Fitting a nanobody to the antitoxin HigA

This site on the antitoxin HigA from Acaryochloris posed a problem of mixed chemistry. Aromatic side chains lay among charged ones, on helices bordered by loops, so a binder had to cover greasy surface without leaving buried polar groups unpaired.

The target sequence was: MRMHDPAHPGEILQEFYMEPYGLSARDFAKRLGVSHSTVARVVSQQTAVSADMALRLEKAVGLSAETWLGMQKNRDLWLASQADTHEEIEAIDFDQLAIAG

The starting nanobody was: EVQLVESGGGVVQPGGSLRLSCAASGFTLSEYLTYWYRQAAGIERELIASIAPDGKTAYVKSVKGRFTISRDNSENTMYLQMNSLRAEDTGLYYCAKRNQPGGVIGRGSGGYDPYWGQGTLVTVSS

Backbone model:
Amino acid sequence: MRMHDPAHPGEILQEFYMEPYGLSARDFAKRLGVSHSTVARVVSQQTAVSADMALRLEKAVGLSAETWLGMQKNRDLWLASQADTHEEIEAIDFDQLAIAG
Amino acid sequence: EVQLVESGGGVVQPGGSLRLSCAASGFTLSEYLTYWYRQAAGIERELIASIAPDGKTAYVKSVKGRFTISRDNSENTMYLQMNSLRAEDTGLYYCAKRNQPGGVIGRGSGGYDPYWGQGTLVTVSS
């Protein structure tokens, strides 16, 4: 079972760590040492959280870099599965291949 | 010793309601950023709600408007009121605390991730 409609890490940033404290994307970018557009794209869910961004986030807001990347992974998997589950692909029977070889 | 003990889980029908409790001992809940997470079988824990020492709350979109986090400081207990429950809400529900006191974000002695309780099971089925 895969996580259903999981939050994008940008949603977590906006809802948990920016909006309650009145931090704009500009303010937050300054604190992270990245461009305003970088934060804006993550918060609007237009781009993924990179490993570098995840490391900056664990320093600035907490939650480990692994947790930030995990949120991104779960969101990506859910969106991809809504587009195509690739049901035409058959499982490889490696035992059958070994016998034939 | 720090302990978080969740209770109030159960089996409900879709559209139903449950109220979860998180009794804390060994620390003062209101001094920490505290959370509710949930975990469906075979899946990682998902942060769904938080409450800060000053009372500010936050929610993920999937639960906003349906779930309400609250705290009773005199009982050192945090709550999650869950309304309009859906099958997708089925899972173990954990309360958690940030490793450092206050609203300040940063690494605690146990790393960057929070300390979790044992969980209480919520099953939404018809």

All structures and changes in binding described here were calculated, and none was measured. Residues were numbered sequentially along each chain, without an antibody numbering scheme. Every replacement was made in the binder, and each variant was compared with the reference, meaning the best design up to that point.

1. With Y112->F and D113->E in CDR3, the nanobody was predicted to bind worse than the start, which remained the reference. Binder D113 had hydrogen-bonded to target S64 and T67, whereas glutamate, perhaps too long, found no steady partner. The ring at 112 exchanged target E58, S64 and a backbone bond to L63 for contact with G62.

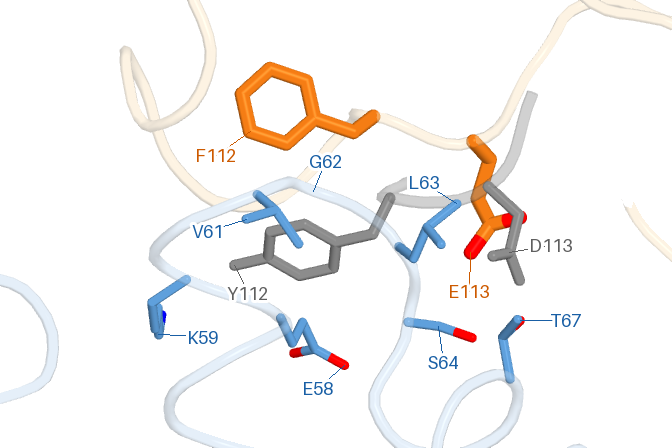
Y112->F and D113->E near target G62, L63, S64 and T67, with old side chains gray, new ones orange and target residues blue. Dashes in these pictures mark polar contacts in a single prediction; the text goes by what most predictions agree on, which may be fewer bonds.

2. Combining A58->E, I105->F and Y112->H was predicted to weaken binding greatly. The variant could not be placed reliably on HigA. Binder A58 had rested against target F16, plausibly a poor neighbor for a charge.

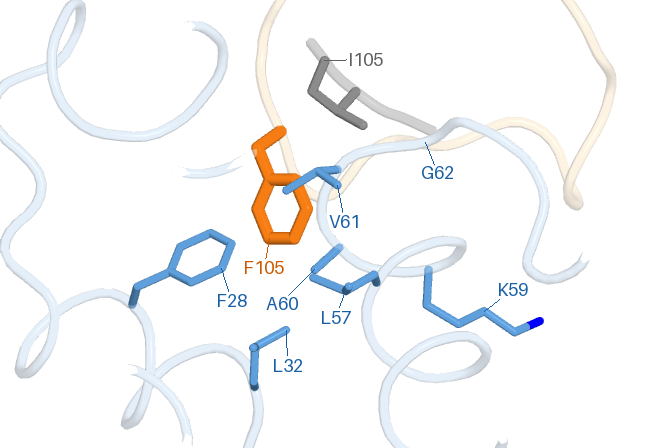
I105->F overlaid on the earlier pose, near target F28, L57 and V61.

3. After A58->L, I105->W and Y112->F, predicted binding was much weaker, again with no dependable model of the complex. Binder A58 and I105 had already met hydrophobic partners, target F16 and the Y17 and V61 pair respectively, so larger side chains may have lacked room.

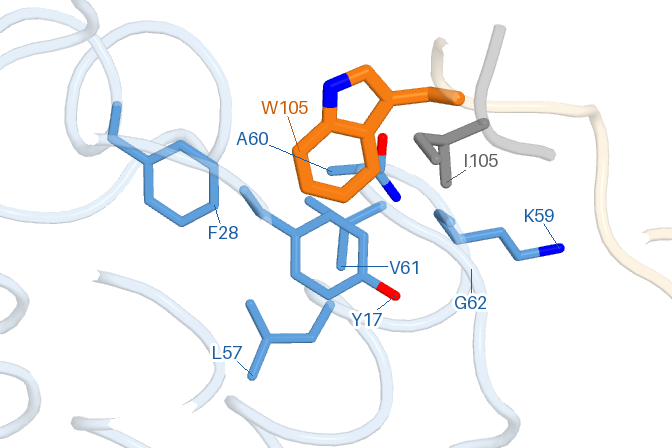
I105->W overlaid on the earlier pose, near target Y17, F28 and V61.

4. The variant carrying S50->F, I105->L and Y112->R was predicted to bind far worse, so the start still stood. Its position on the target was uncertain. A ring replacing the binder's small S50 might have crowded target F16, although the CDR3 replacements could equally have been responsible.

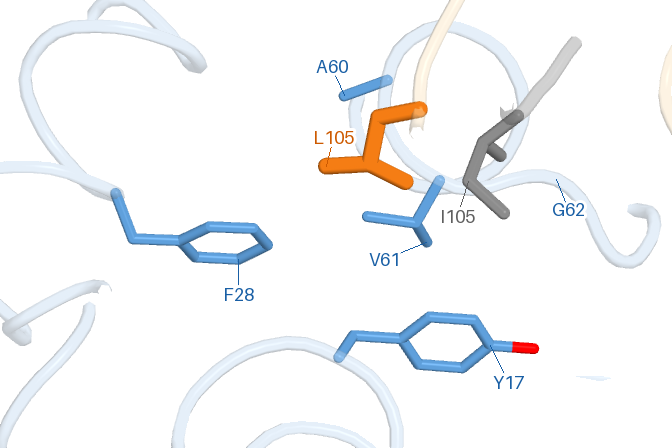
I105->L overlaid on the earlier pose, near target Y17 and V61.

5. L33->P in CDR1 and Q100->R in CDR3 were predicted to strengthen binding, and both entered the reference. Neither old residue had held a steady contact. Proline only grazed target Y21, but arginine, a long hydrogen-bond donor, reached the backbone of target K59. That bond may have outweighed losses elsewhere, including the salt bridge from binder K64 to target E15.

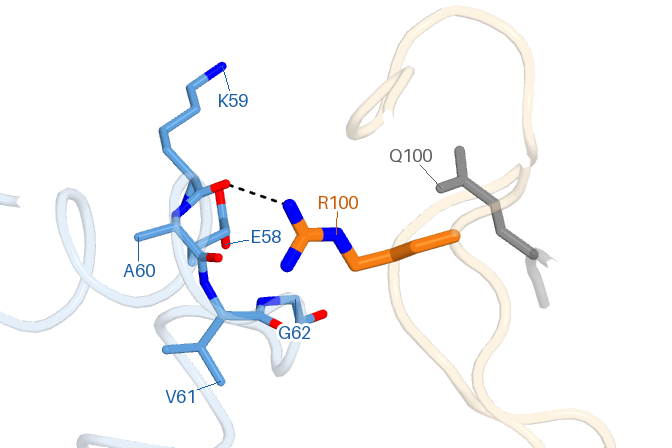
Q100->R beside the target stretch from E58 to G62.

6. P53->V, R107->P and Y112->P left predicted binding about the same and were not kept. Binder position 53 stayed out of contact, and 112 let go of target E58, G62 and S64. The nanobody shifted, however, and its P107 met target L63 and made a backbone hydrogen bond to Y17. With the salt bridge to target E15 restored, these gains may have compensated.

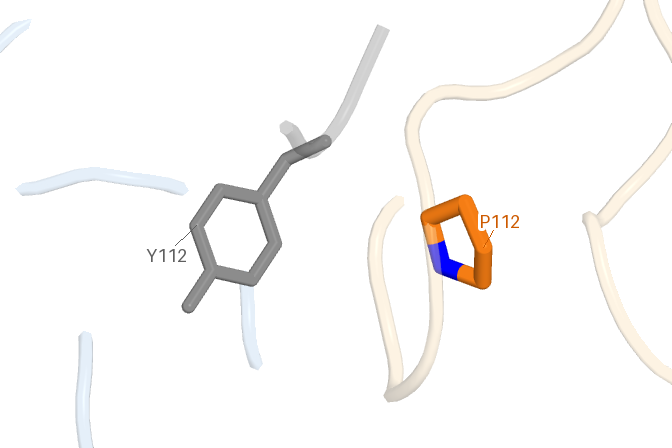
Y112->P with the old binder overlaid on the new pose and no target residue near enough to draw.

7. With A52->T and S109->Y, the nanobody was predicted to bind more tightly, and it became the reference. In CDR2, alanine had only brushed target Y21, while the slightly larger threonine settled against it. Binder position 109 had no steady contact before or after, making threonine the likelier contributor, though it was not tested alone.

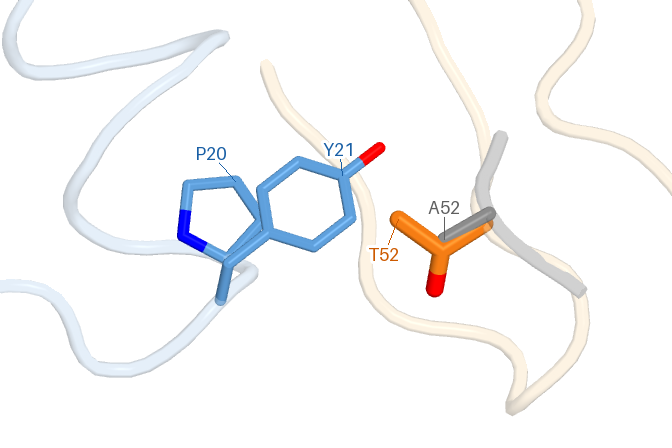
A52->T beside target P20 and Y21.

8. T52->D, Y59->E and Y109->T made predicted binding much weaker. Aspartate traded packing against target Y21 for a hydrogen bond, and contacts with target P20 and A7 disappeared. The new glutamate lay near target E15, where like charges may have repelled, while binder position 109 remained unengaged.

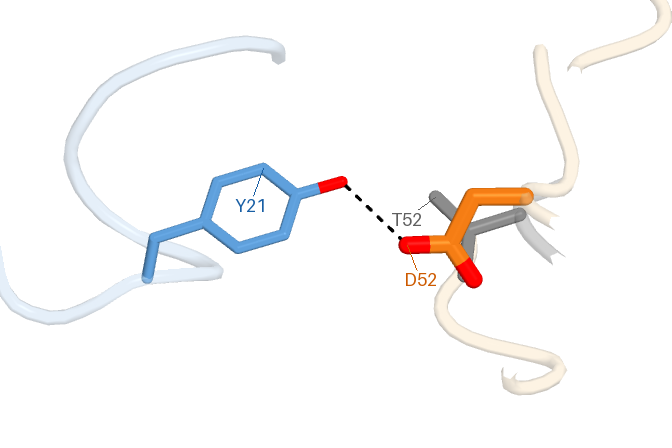
T52->D beside target Y21, with the old binder overlaid on the new pose.

9. A variant with T52->F, A58->W and G110->K was predicted to bind far more weakly, and its complex could not be modelled with confidence. The replaced residues had sat by target Y21, F16 and G62, respectively. All three grew, so crowding was a reasonable guess.

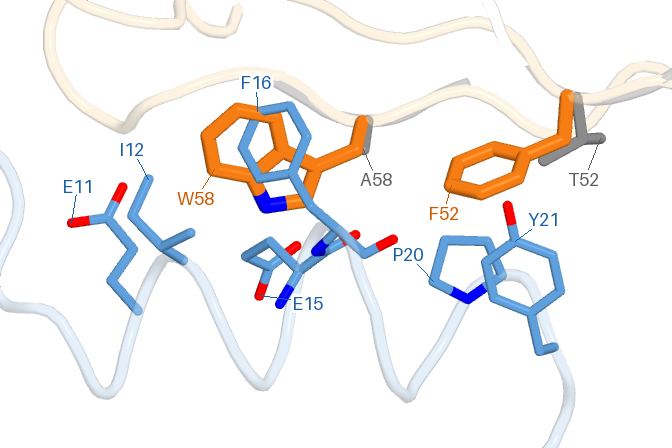
A58->W and T52->F overlaid on the earlier pose, near target F16, P20 and Y21.

10. P33->L, R98->D and N99->Q produced essentially no change in predicted binding, and the reference stayed. Binder position 98 lost its hydrogen bond to the backbone of target V61, but binder R100 picked one up, apparently standing in. Leucine skimmed target Y17 and Y21, binder Y35 gained a hydrogen bond to that Y17, and position 99 remained without a partner.

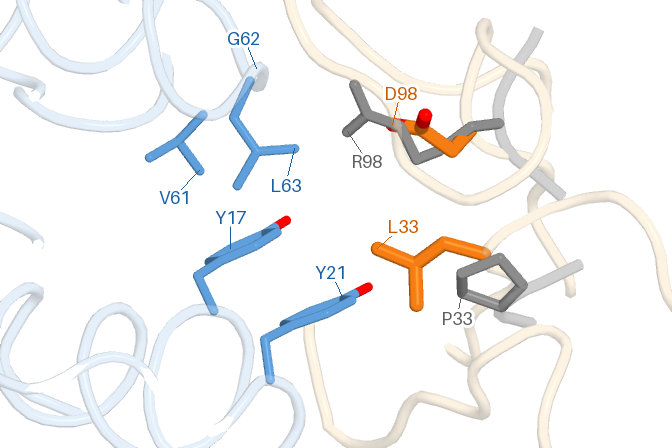
R98->D and P33->L near target Y17, Y21 and V61.

11. Under S50->G and A58->V, predicted binding held about level, and neither was carried forward. Glycine gave up most of serine's contact with target F16, while valine covered both F16 and E15. Modest growth at binder position 58 thus seemed tolerable, at least when position 50 shrank.

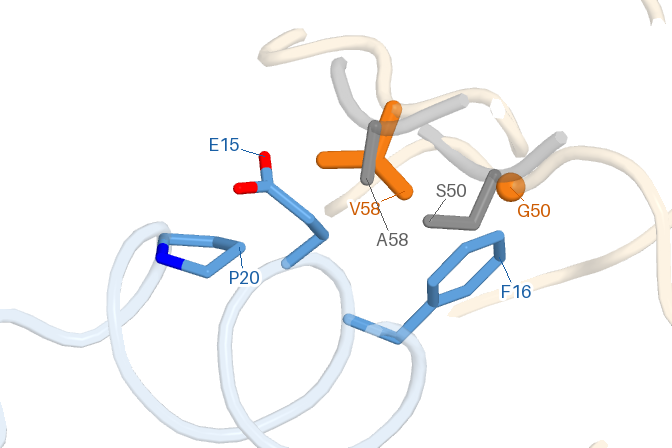
A58->V and S50->G near target E15, F16 and P20.

12. The pair A58->H and R98->L was predicted to weaken binding sharply. Histidine reached beyond target F16 to E15 and P20 and hydrogen-bonded to E19, yet binder T52 and K56 came away from target Y21 and P20. Leucine also lost arginine's bond to the target V61 backbone. One residue's extra contacts may have come at its neighbors' expense.

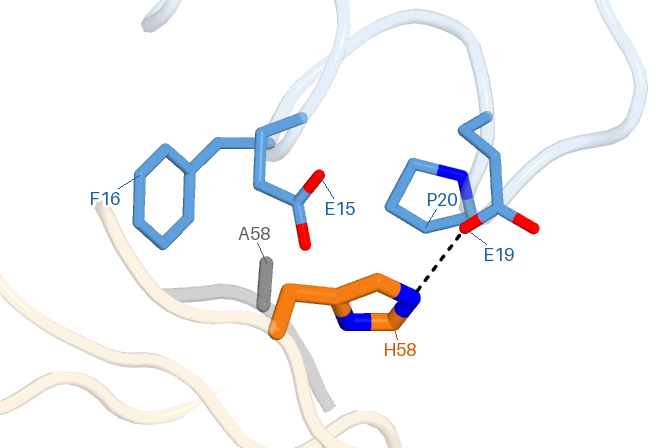
A58->H among target E15, F16, E19 and P20.

13. With T52->F, K56->H and Y109->W, predicted binding was weaker. Phenylalanine spread from target Y21 onto F16 and P20, but histidine surrendered lysine's packing against P20, and tryptophan only brushed target K59 and A60. The contacts did not clearly explain the decline.

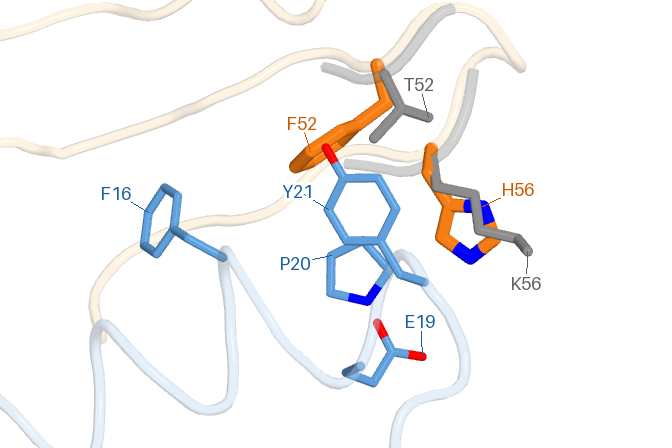
T52->F and K56->H near target F16, E19, P20 and Y21.

14. S50->L, T52->R and G110->R gave a nanobody predicted to bind much worse. Leucine kept contact with target F16, binder R52 hydrogen-bonded to target P20 and Y21, and binder R110 scarcely reached target E58. The nanobody moved, though, and its K56 left target P20, suggesting that the longer side chains did not fit the earlier arrangement.

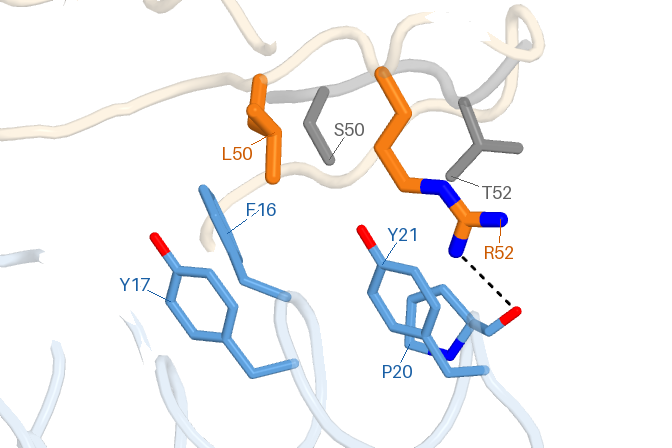
T52->R and S50->L near target F16, Y17, P20 and Y21.

15. P33->L, P53->M and Y59->S gave a nanobody predicted to bind better, which became the reference. The restored leucine lay against target Y17, methionine had no steady partner, and serine no longer grazed target E15. Elsewhere, binder Y35 hydrogen-bonded to target Y17, and binder L47 and D113 gained packing with target I12 and S64. The benefit may therefore have been partly indirect.

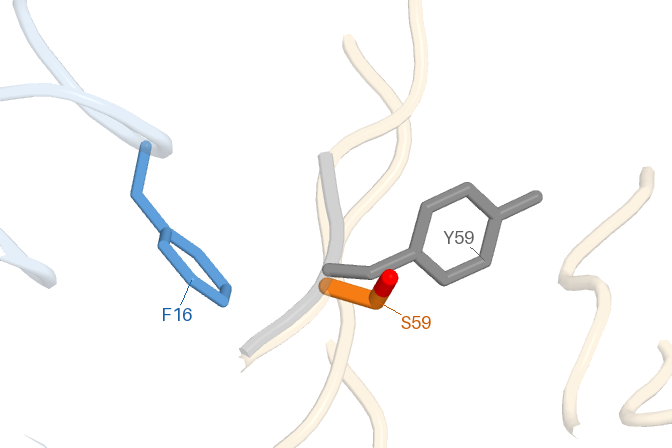
Y59->S beside target F16.

16. Following S59->F and P114->V, predicted binding was far weaker. Phenylalanine made only glancing contacts, and valine lost proline's packing against target L63. Binder Y112 and D113 also lost hydrogen bonds to the backbone of target L63 and S64, and binder L33 left target Y17. The rigid proline may have held this end of CDR3 in shape.

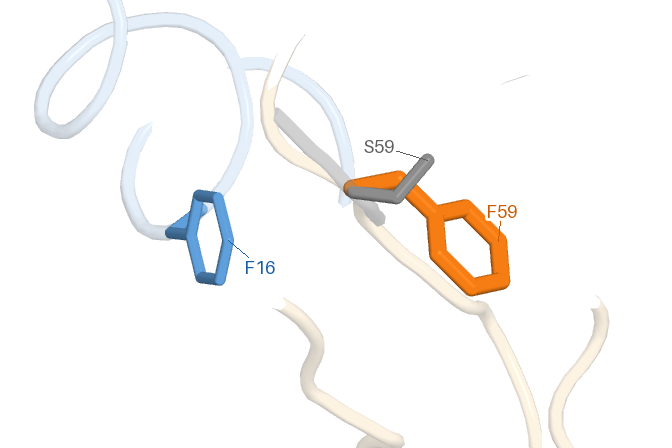
S59->F beside target F16.

17. Together, A58->F, R98->L and Y112->H were predicted to weaken binding severely, and no trustworthy arrangement emerged. The old residues had engaged target F16, the V61 backbone and the region around L63, so several parts of the interface may have been disturbed at once.

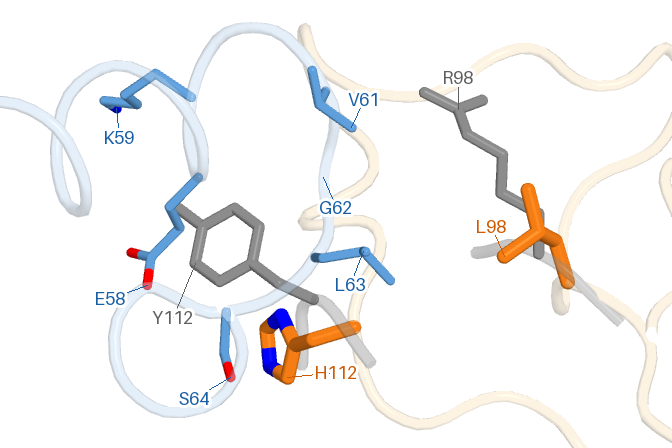
Y112->H and R98->L overlaid on the earlier pose, near target E58, V61, L63 and S64.

The best design was variant 15, predicted to bind far better than the start. It carried A52->T, P53->M, Y59->S, Q100->R and S109->Y.

Its sequence was: EVQLVESGGGVVQPGGSLRLSCAASGFTLSEYLTYWYRQAAGIERELIASITMDGKTASVKSVKGRFTISRDNSENTMYLQMNSLRAEDTGLYYCAKRNRPGGVIGRGYGGYDPYWGQGTLVTVSS

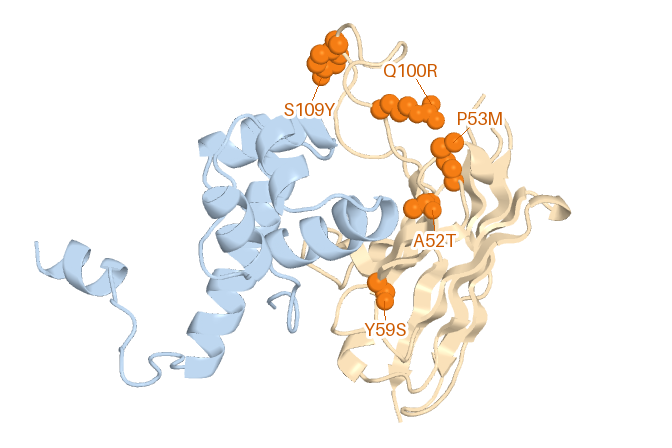
The final complex, with the target pale blue, the binder pale orange and side chains that differ from the start as orange spheres.

The predictions favored a close fit of modest side chains around the target's aromatic residues. Binder L47, S50, A58 and V60 surrounded target F16, binder L33 and Y35 met target Y17, and binder T52 rested on target Y21. In the framework, which was never varied, binder E44 and K64 formed salt bridges with target K73 and E15.

Along target V61 to S64, they favored hydrogen bonds to the backbone, supplied by the binder's long R98, the main chain of its aromatic Y112 and its short, acidic D113, with P114 packed alongside. Replacing R98 or Y112 was tolerated only when other contacts appeared.

They disfavored bulk at binder position 50, anything larger than valine at 58, charged or aromatic residues at 52, and replacements of I105, D113 or P114. Because replacements always came in groups, each of these preferences remained an inference.